How does a small protein grip a surface where acidic side chains lie among aromatic rings and aliphatic groups? Carboxylates are costly to strip of water without a polar partner, while their nonpolar neighbours favor being covered. That is the problem posed by this site on a START-like domain-containing protein, faced here by a 92-residue helical minibinder.

Target sequence: MSDKKKFNLEYEIKSSPRILYSFISEANGLNQWFADKVVYRDQTFTFTWDDEEQKAKLLAAKENKFVRFRWLDDEPQYYFEMEIVQDELTNDVALNITDFATEDTIAERKLIWDNQIDYLFGVIGA

Starting binder: MSIEEMNRRVEEWLRENLDDPPEAIEEARRVAGGDPEVYQAFLLVAAMRKVRDNREAQAAHRRAFNLYRMGKISAVELGERVLAEARRAVAQ

Structure prediction before any mutation:
């Protein structure tokens, strides 16, 4: 039985909320940075790395604001969320991550997010 | 092969390829707090930063870390895959 703790990360990104939302909410956007192959059907995303699949249900979404997912092989109280925040005066955009991991794996999970978000920055075109 | 031996191989690559290898290694050791798998993860990220502009290497790193997160490959295999991609990337 896993005993996961919630953690948060924040990344500043040079993108509009609309463009960023397409990369975090759509299969063909997520396919460019999050996984090797992404298929979306019936509120369920199937992510593939090599030949290994992991499925996540889309729990909630609000256009240009956030998407929340739940891994189907995880307990139902856990989720991950990507939230877009824009400063109305400067147009600065941040991507806020909420995720869950066991206390002894949080450091590794944060590193994985750091690497994936660095890859996203490269795809979006700095 | 042990995680410790794998980590020594990654350390050697960092010493050969980074501008300030002791700084990267000391930081990884400090944050890992004695956990050899967390230490490996920090070493591998330092290696991938050296080849940041290589999209194939970055995709391979992302792939390997996700397989490791899912329990599909071991920490040693994670290190082997990522180090191989780092080596390939600097040879280009």
């Amino acid at each position: 039985m896993s005993d996961k703790k919630k953690f948060n990360l924040e990344y500043e990104i040079k993108s509009s909320p609309r463009i960023l939302y397409s990369f975090i909410s759509e299969a063909n956007g997520l396919n460019q940075w999050f996984a090797d192959k992404v298929v979306y059907r019936d509120q369920t995303f199937t992510f593939t790395w090599d030949d290994e699949e992991q499925k996540a249900k889309l729990l909630a979404a609000k256009e240009n604001k956030f998407v929340r997912f739940r891994w189907l092989d995880d307990e139902p109280q856990y989720y991950f969320e990507m939230e877009i925040v824009q400063d109305e005066l400067t147009n600065d955009v941040a991507l806020n991550i909420t995720d869950f991991a066991t206390e002894d794996t949080i450091a590794e999970r944060k590193l994985i997010w750091d690497n994936q978000i660095d890859y996203l920055f490269g795809v979006i075109g700095a | 092969m042990s995680i410790e031996e794998m980590n020594r191989r990654v350390e050697e690559w960092l010493r050969e390829n980074l501008d300030d290898p002791p700084e990267a290694i000391e930081e990884a050791r400090r944050v890992a707090g004695g956990d050899p798998e967390v230490y490996q993860a920090f070493l591998l990220v330092a290696a991938m930063r050296k080849v940041r502009d290589n999209r194939e290497a970055q995709a391979a790193h992302r792939r390997a870390f996700n397989l490791y997160r899912m329990g599909k490959i071991s920490a040693v295999e994670l290190g082997e895959r990522v180090l191989a991609e780092a080596r390939r990337a600097v040879a280009q």

All structures and outcomes here are computed from predicted complexes and their interfaces, not measured. In the starting design, binder helix 4 supplies most of the contacts, and helix 3 lies against target E108 and L111. Each mutant carries one edit to the running best, which at first is the starting binder.

Q: Would N66→R hurt how this binder sticks to the target?

A: Yes, it is predicted to hurt badly. Binder N66, on helix 4, rests against target W49, and so does the arginine. Nearby, however, binder Y68 and R69 lose their hydrogen bonds to target E108 and Q54, respectively. The longer side chain may unsettle its neighbours. N66 stays.

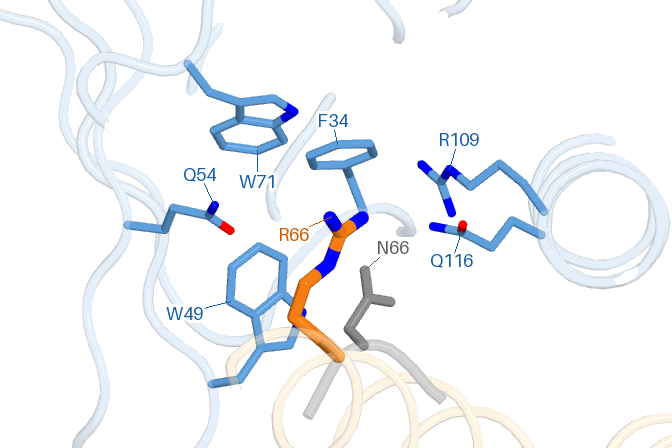
N66→R, with the old side chain in gray, the new one in orange and target residues, including W49, Q54 and R109, in blue. The close-ups each come from a single predicted structure, whose polar contacts are dashed; the text goes by what most predictions agree on, which may be fewer bonds.

Q: Is V45→R tolerated without loss of affinity?

A: Yes, and predicted affinity even improves. The valine, on binder helix 3, has no lasting contact with the target, whereas arginine just reaches target D114. A positive charge near that carboxylate is a plausible benefit, although the contact is faint and binder H61 loses its hydrogen bond to target N115. This mutant becomes the running best.

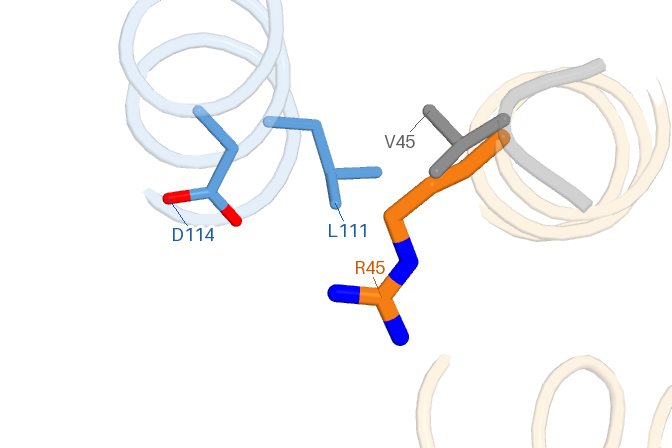
V45→R beside target L111 and D114.

Q: Would the R62→K mutant bind less well than the running best?

A: Yes, far less well in the prediction. From helix 4, binder R62 hydrogen-bonds to the backbone of target W33, forms a salt bridge with D36 and lies against W33, A35, Q116 and Y119. With lysine, the binder cannot be placed reliably. Since the charge is retained, arginine's reach and flat, hydrogen-bonding guanidinium group probably matter. The edit is dropped.

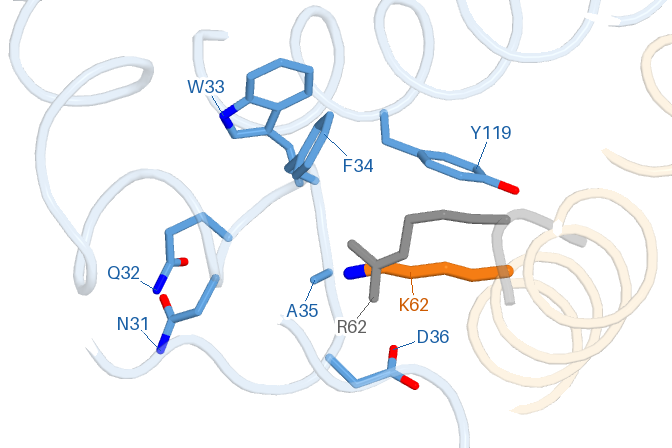
R62→K with target residues including W33, A35, D36 and Y119.

Q: How does the R62→E mutant stack up against the running best?

A: Its computed binding falls far behind. Again no dependable bound arrangement emerges. Glutamate cannot donate a hydrogen bond to the backbone of target W33, and it would presumably repel target D36. The binder keeps R62.

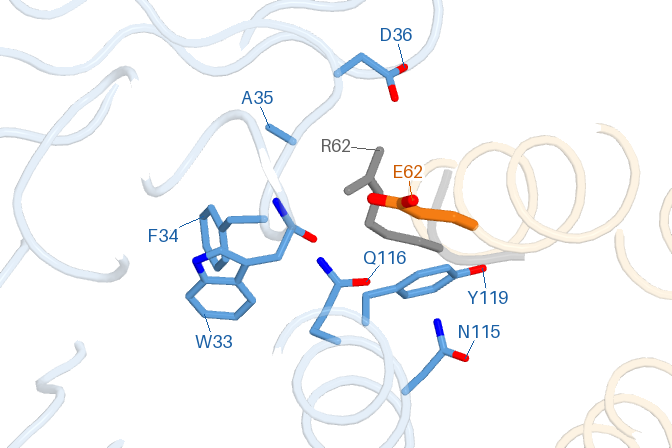
R62→E near target W33, D36, Q116 and Y119.

Q: Would M70→T weaken the binder's hold?

A: Yes, a large loss is predicted. Binder M70, late in helix 4, lies against target W49 and Q54, while the threonine mutant has no trustworthy placement. A short, β-branched residue may fail to reach those partners, and it generally suits a helix less well. M70 remains.

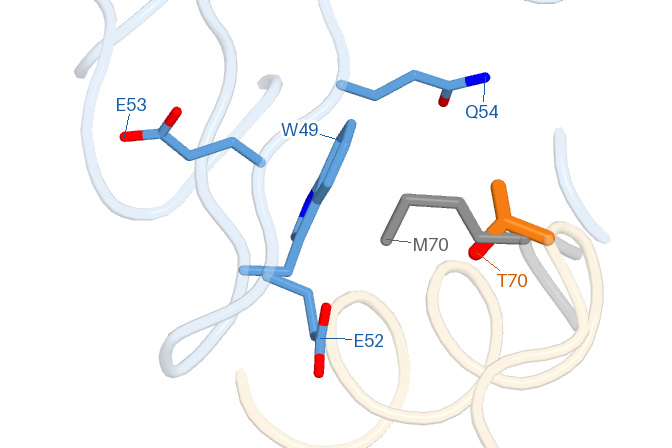
M70→T laid onto the earlier design's pose, with target W49, E52, E53 and Q54.

Q: Can the binder take A41→L without losing affinity?

A: Yes, and its modelled affinity rises. On binder helix 3, alanine only grazes target L111, but leucine settles against both L111 and E108. Binder V38 also gains contact with target A107, and binder H61 regains its hydrogen bond to target N115. Leucine seems to fill spare room beside the target helix, and it is carried forward with R45.

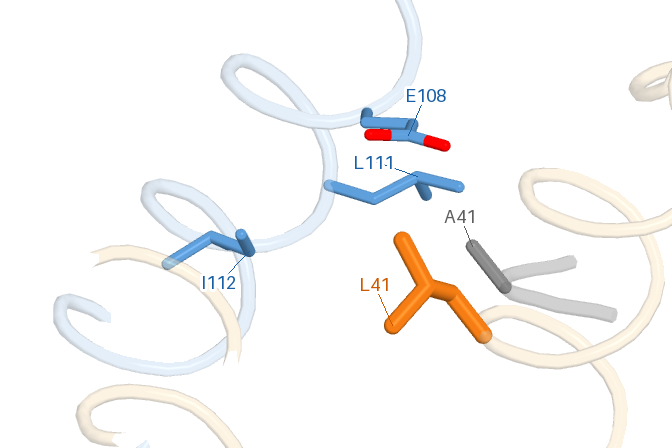
A41→L beside target E108, L111 and I112.

Q: Would the N66→E mutant bind more weakly than the running best?

A: No, it is expected to bind about as well. Binder N66 now hydrogen-bonds to target Q116 as well as touching W49. Glutamate preserves both interactions and adds packing against Q116, which suggests that a modestly longer, acidic side chain fits here. Without a clear gain, N66 stays.

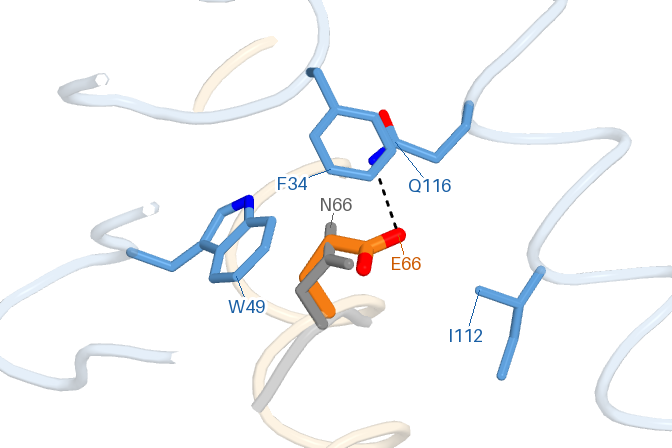
N66→E among target F34, W49, I112 and Q116.

Q: Where does the R69→Q mutant stand against the running best?

A: Far behind it in predicted binding. Binder R69, on helix 4, hydrogen-bonds to target Q54 and lies along R109 and I112. Glutamine keeps that packing but bonds to target R109 instead, and binder helix 3 shifts some of its contacts. The shorter side chain may be unable to span this part of the site. R69 is retained.

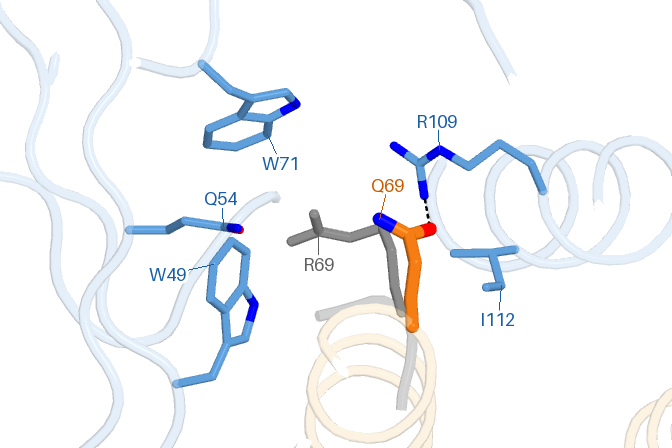
R69→Q with target residues including Q54, R109 and I112.

Q: Would R63→E hurt binding?

A: Yes, severely, according to the prediction. Binder R63, on helix 4, pairs with target D36 and rests against W49 and D50. The mutant yields no reliable bound structure, plausibly because it sets a carboxylate opposite the target's aspartates. The edit is discarded.

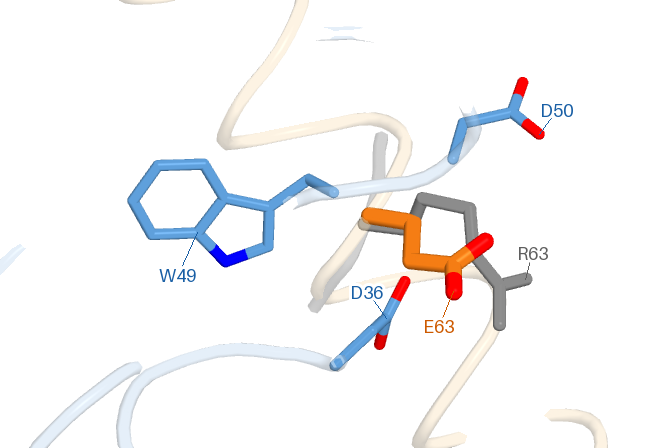
R63→E laid onto the earlier design's pose, with target D36, W49 and D50.

Q: Is R45→K tolerated without loss of affinity?

A: Yes, with predicted affinity essentially unchanged. In the running best, binder R45 lies against target D114 and N115 and forms a salt bridge with D118. Lysine bridges to D114 instead. Either long, positive side chain appears to suit this acidic stretch of helix, and R45 stays.

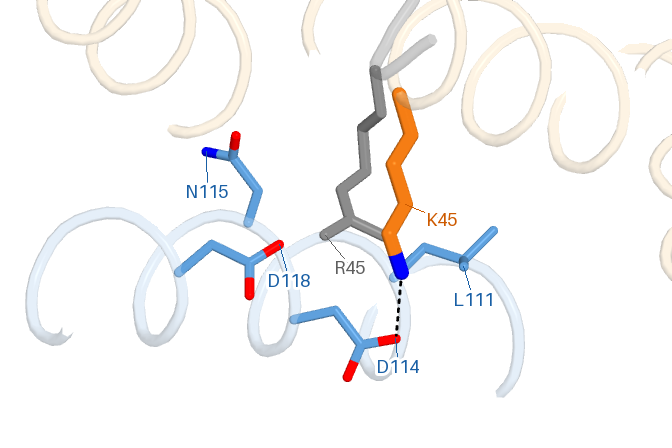
R45→K beside target L111, D114, N115 and D118.

Q: Would the F42→A mutant bind less well than the running best?

A: No, it is predicted to bind better. Phenylalanine on binder helix 3 leans on target L111, which alanine hardly reaches. However, binder V31, on helix 2, now meets L111, and binder H61 gains packing against target N115. Removing the ring may let the surrounding helices seat more comfortably. A42 joins the running best.

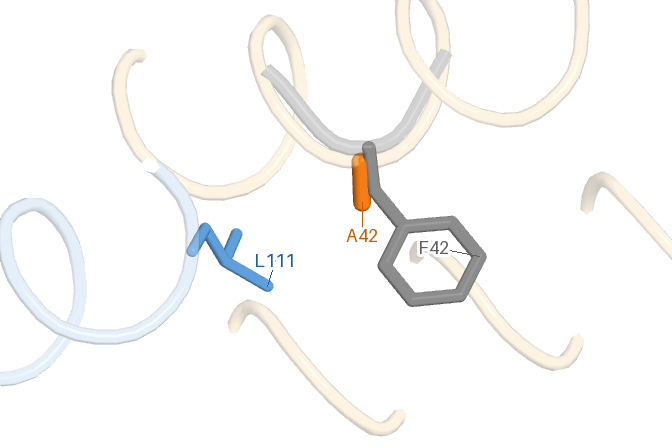
F42→A next to target L111.

Q: How does the R69→H mutant compare with the running best?

A: It trails by a wide margin in modelled binding. Like glutamine, histidine stays against target R109 and I112 and trades the hydrogen bond to Q54 for one to R109. Its short, mostly neutral ring seems a poor substitute for arginine's length and charge, and it is not kept.

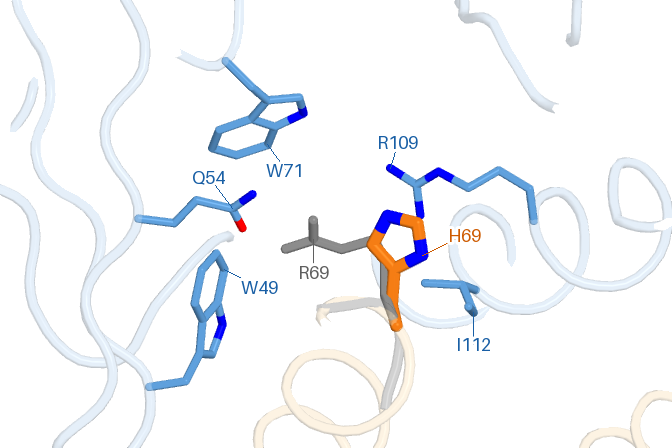
R69→H among target W49, Q54, W71, R109 and I112.

Q: Would L41→Y loosen the binder's grip?

A: Yes, the predicted loss is large. Binder L41 touches target E108 and L111, whereas tyrosine touches L111 and I112. Binder R45 and H61 lose packing against target N115, and binder R62 against target Q116. Given that leucine also beats alanine, this space seems to suit a medium-sized nonpolar group. L41 remains.

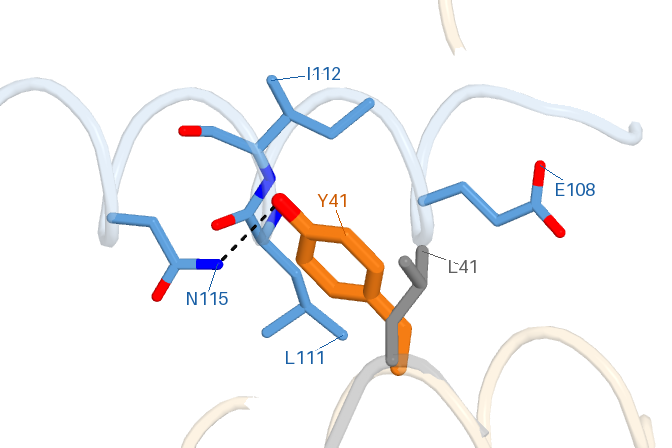
L41→Y beside target E108, L111, I112 and N115.

Q: Can R69→E be made without sacrificing affinity?

A: No, computed affinity drops sharply. Glutamate keeps the packing against target R109 and I112 and even forms a salt bridge with R109, while binder R49 gains one with target D118. But the bond to target Q54 goes, as do binder V31's contact with target L111 and binder H61's bond to target N115. New salt bridges apparently cannot make up for the arrangement that arginine supports, so R69 stays.

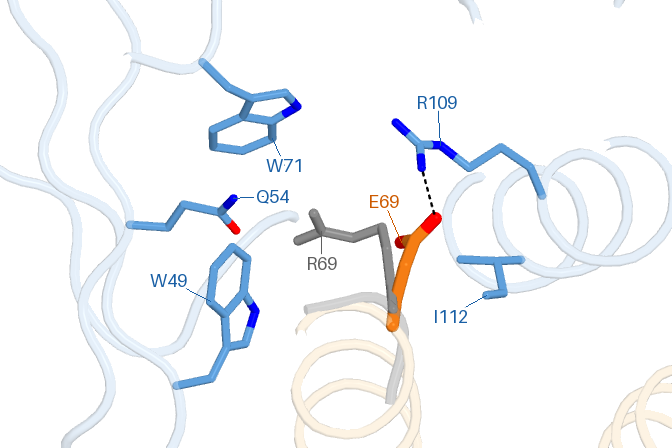
R69→E with target residues including Q54, R109 and I112.

Q: Would the N66→V mutant bind less tightly than the running best?

A: No, about equally in the prediction. Valine touches target W49 and Q116 but cannot make asparagine's side-chain hydrogen bond to Q116. That bond therefore looks dispensable when a compact group occupies the space. The running best is unchanged.

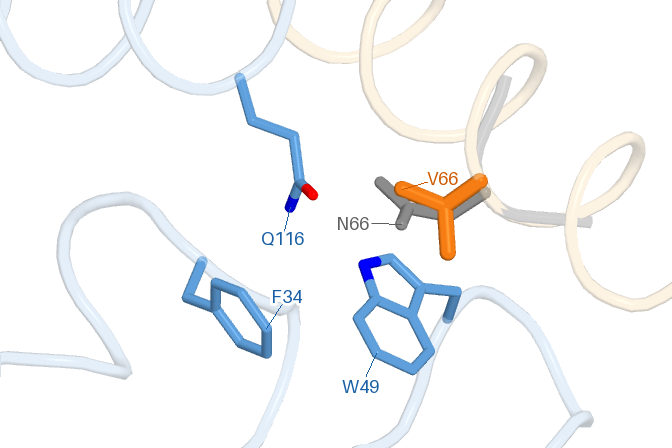
N66→V near target F34, W49 and Q116.

Q: How does the K72→L mutant stack up against the running best?

A: Roughly level in predicted binding. Binder K72, in the loop after helix 4, touches target E52 and forms a salt bridge with it. Leucine keeps only the touch, and several contacts shift elsewhere. The ion pair may be worth little, or those shifts may offset its loss. K72 is kept.

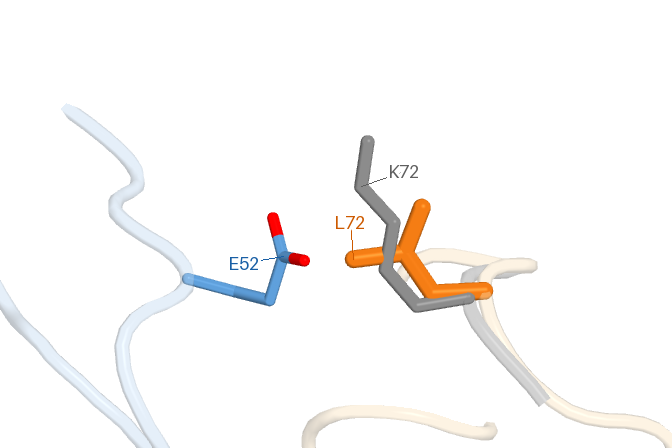
K72→L next to target E52.

Q: Would M70→W hurt how the binder sticks?

A: No, the prediction shows no real effect. Methionine lies against target W49, E52 and Q54, and tryptophan against W49, Q54 and W71. Unlike threonine, both seem large enough to cover this patch. Binder R69 loses its bond to target Q54 here, so that bond alone probably does not explain the preference for arginine at 69. M70 stays.

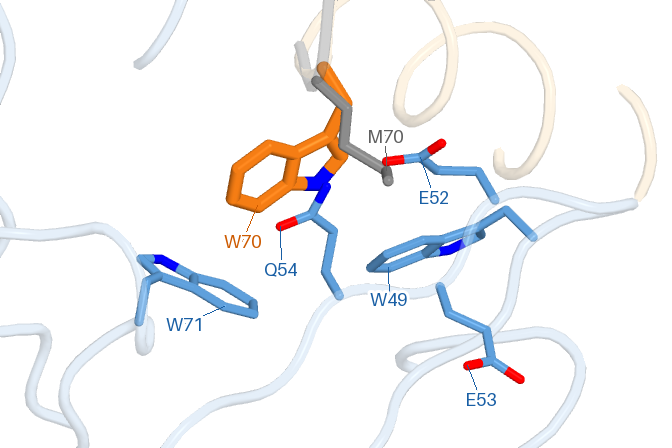
M70→W among target W49, E52, E53, Q54 and W71.

Q: Is R63→K tolerated with affinity intact?

A: Yes, expected affinity is about the same. Lysine reproduces binder R63's current salt bridges to target D36 and D50, though it gives up contact with W49. Set beside the glutamate result, this suggests that positive charge is the main requirement at 63. The running best retains R63.

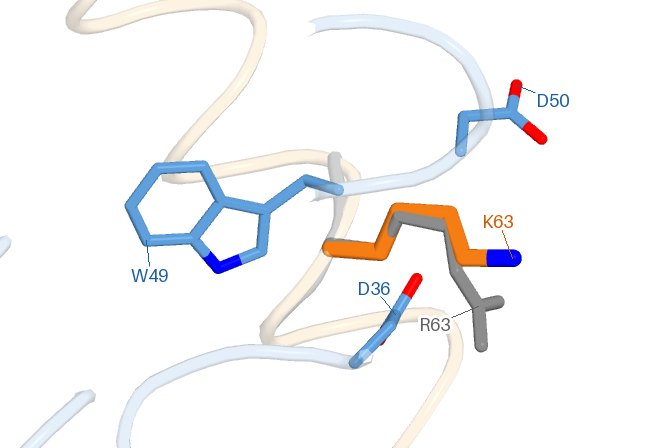
R63→K beside target D36, W49 and D50.

Q: Would the N66→Y mutant bind less well than the running best?

A: Yes, it is predicted to bind far less well. Tyrosine reaches target F34 and W71 as well as W49 and Q116, but loses the hydrogen bond to Q116. Binder R62, R69 and M70 also lose interactions with target Q116, Q54 and E52, respectively. As with arginine here, bulk probably disturbs the seating of helix 4, and the edit is dropped.

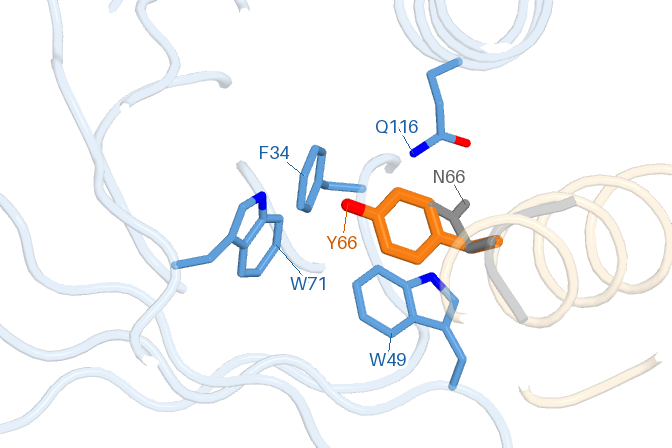
N66→Y among target F34, W49, W71 and Q116.

The best design overall combines V45→R, A41→L and F42→A, all on binder helix 3. It is predicted to bind far better than the start, and its interface is modelled with confidence.

Final binder: MSIEEMNRRVEEWLRENLDDPPEAIEEARRVAGGDPEVYQLALLRAAMRKVRDNREAQAAHRRAFNLYRMGKISAVELGERVLAEARRAVAQ

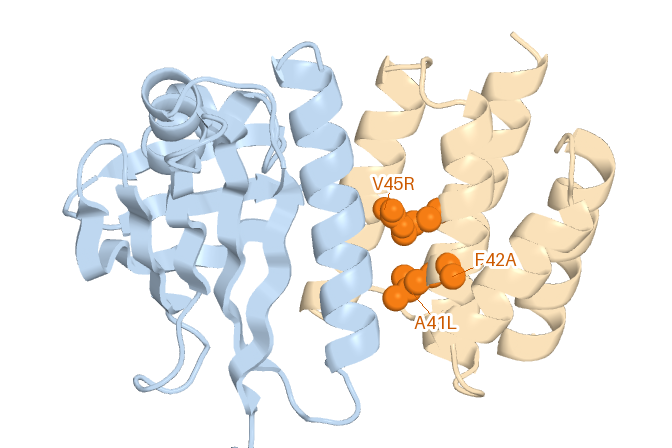
The whole final complex, with the target in pale blue, the binder in pale orange and the side chains that differ from the start as orange spheres.

The predictions favor a binder anchored by helix 4. Position 62 calls for arginine, facing target D36 and the W33 backbone, and even lysine falls well short. Position 63 accepts arginine or lysine opposite target D36 and D50. At 69, arginine spanning target Q54, R109 and I112 far outperforms glutamine, histidine and glutamate. Against target W49, position 70 favors a large hydrophobic residue, methionine or tryptophan, while 66 favors modest size, whether polar or not.

On helix 3, the favored pattern is leucine at 41 against target E108 and L111, a small residue at 42, and arginine or lysine at 45 near target D114 and D118. The loop salt bridge from binder K72 appears optional. The predictions argue against acids at binder positions 62, 63 and 69, threonine at 70, and oversized residues at 41 and 66, where new local contacts come with losses among the neighbours.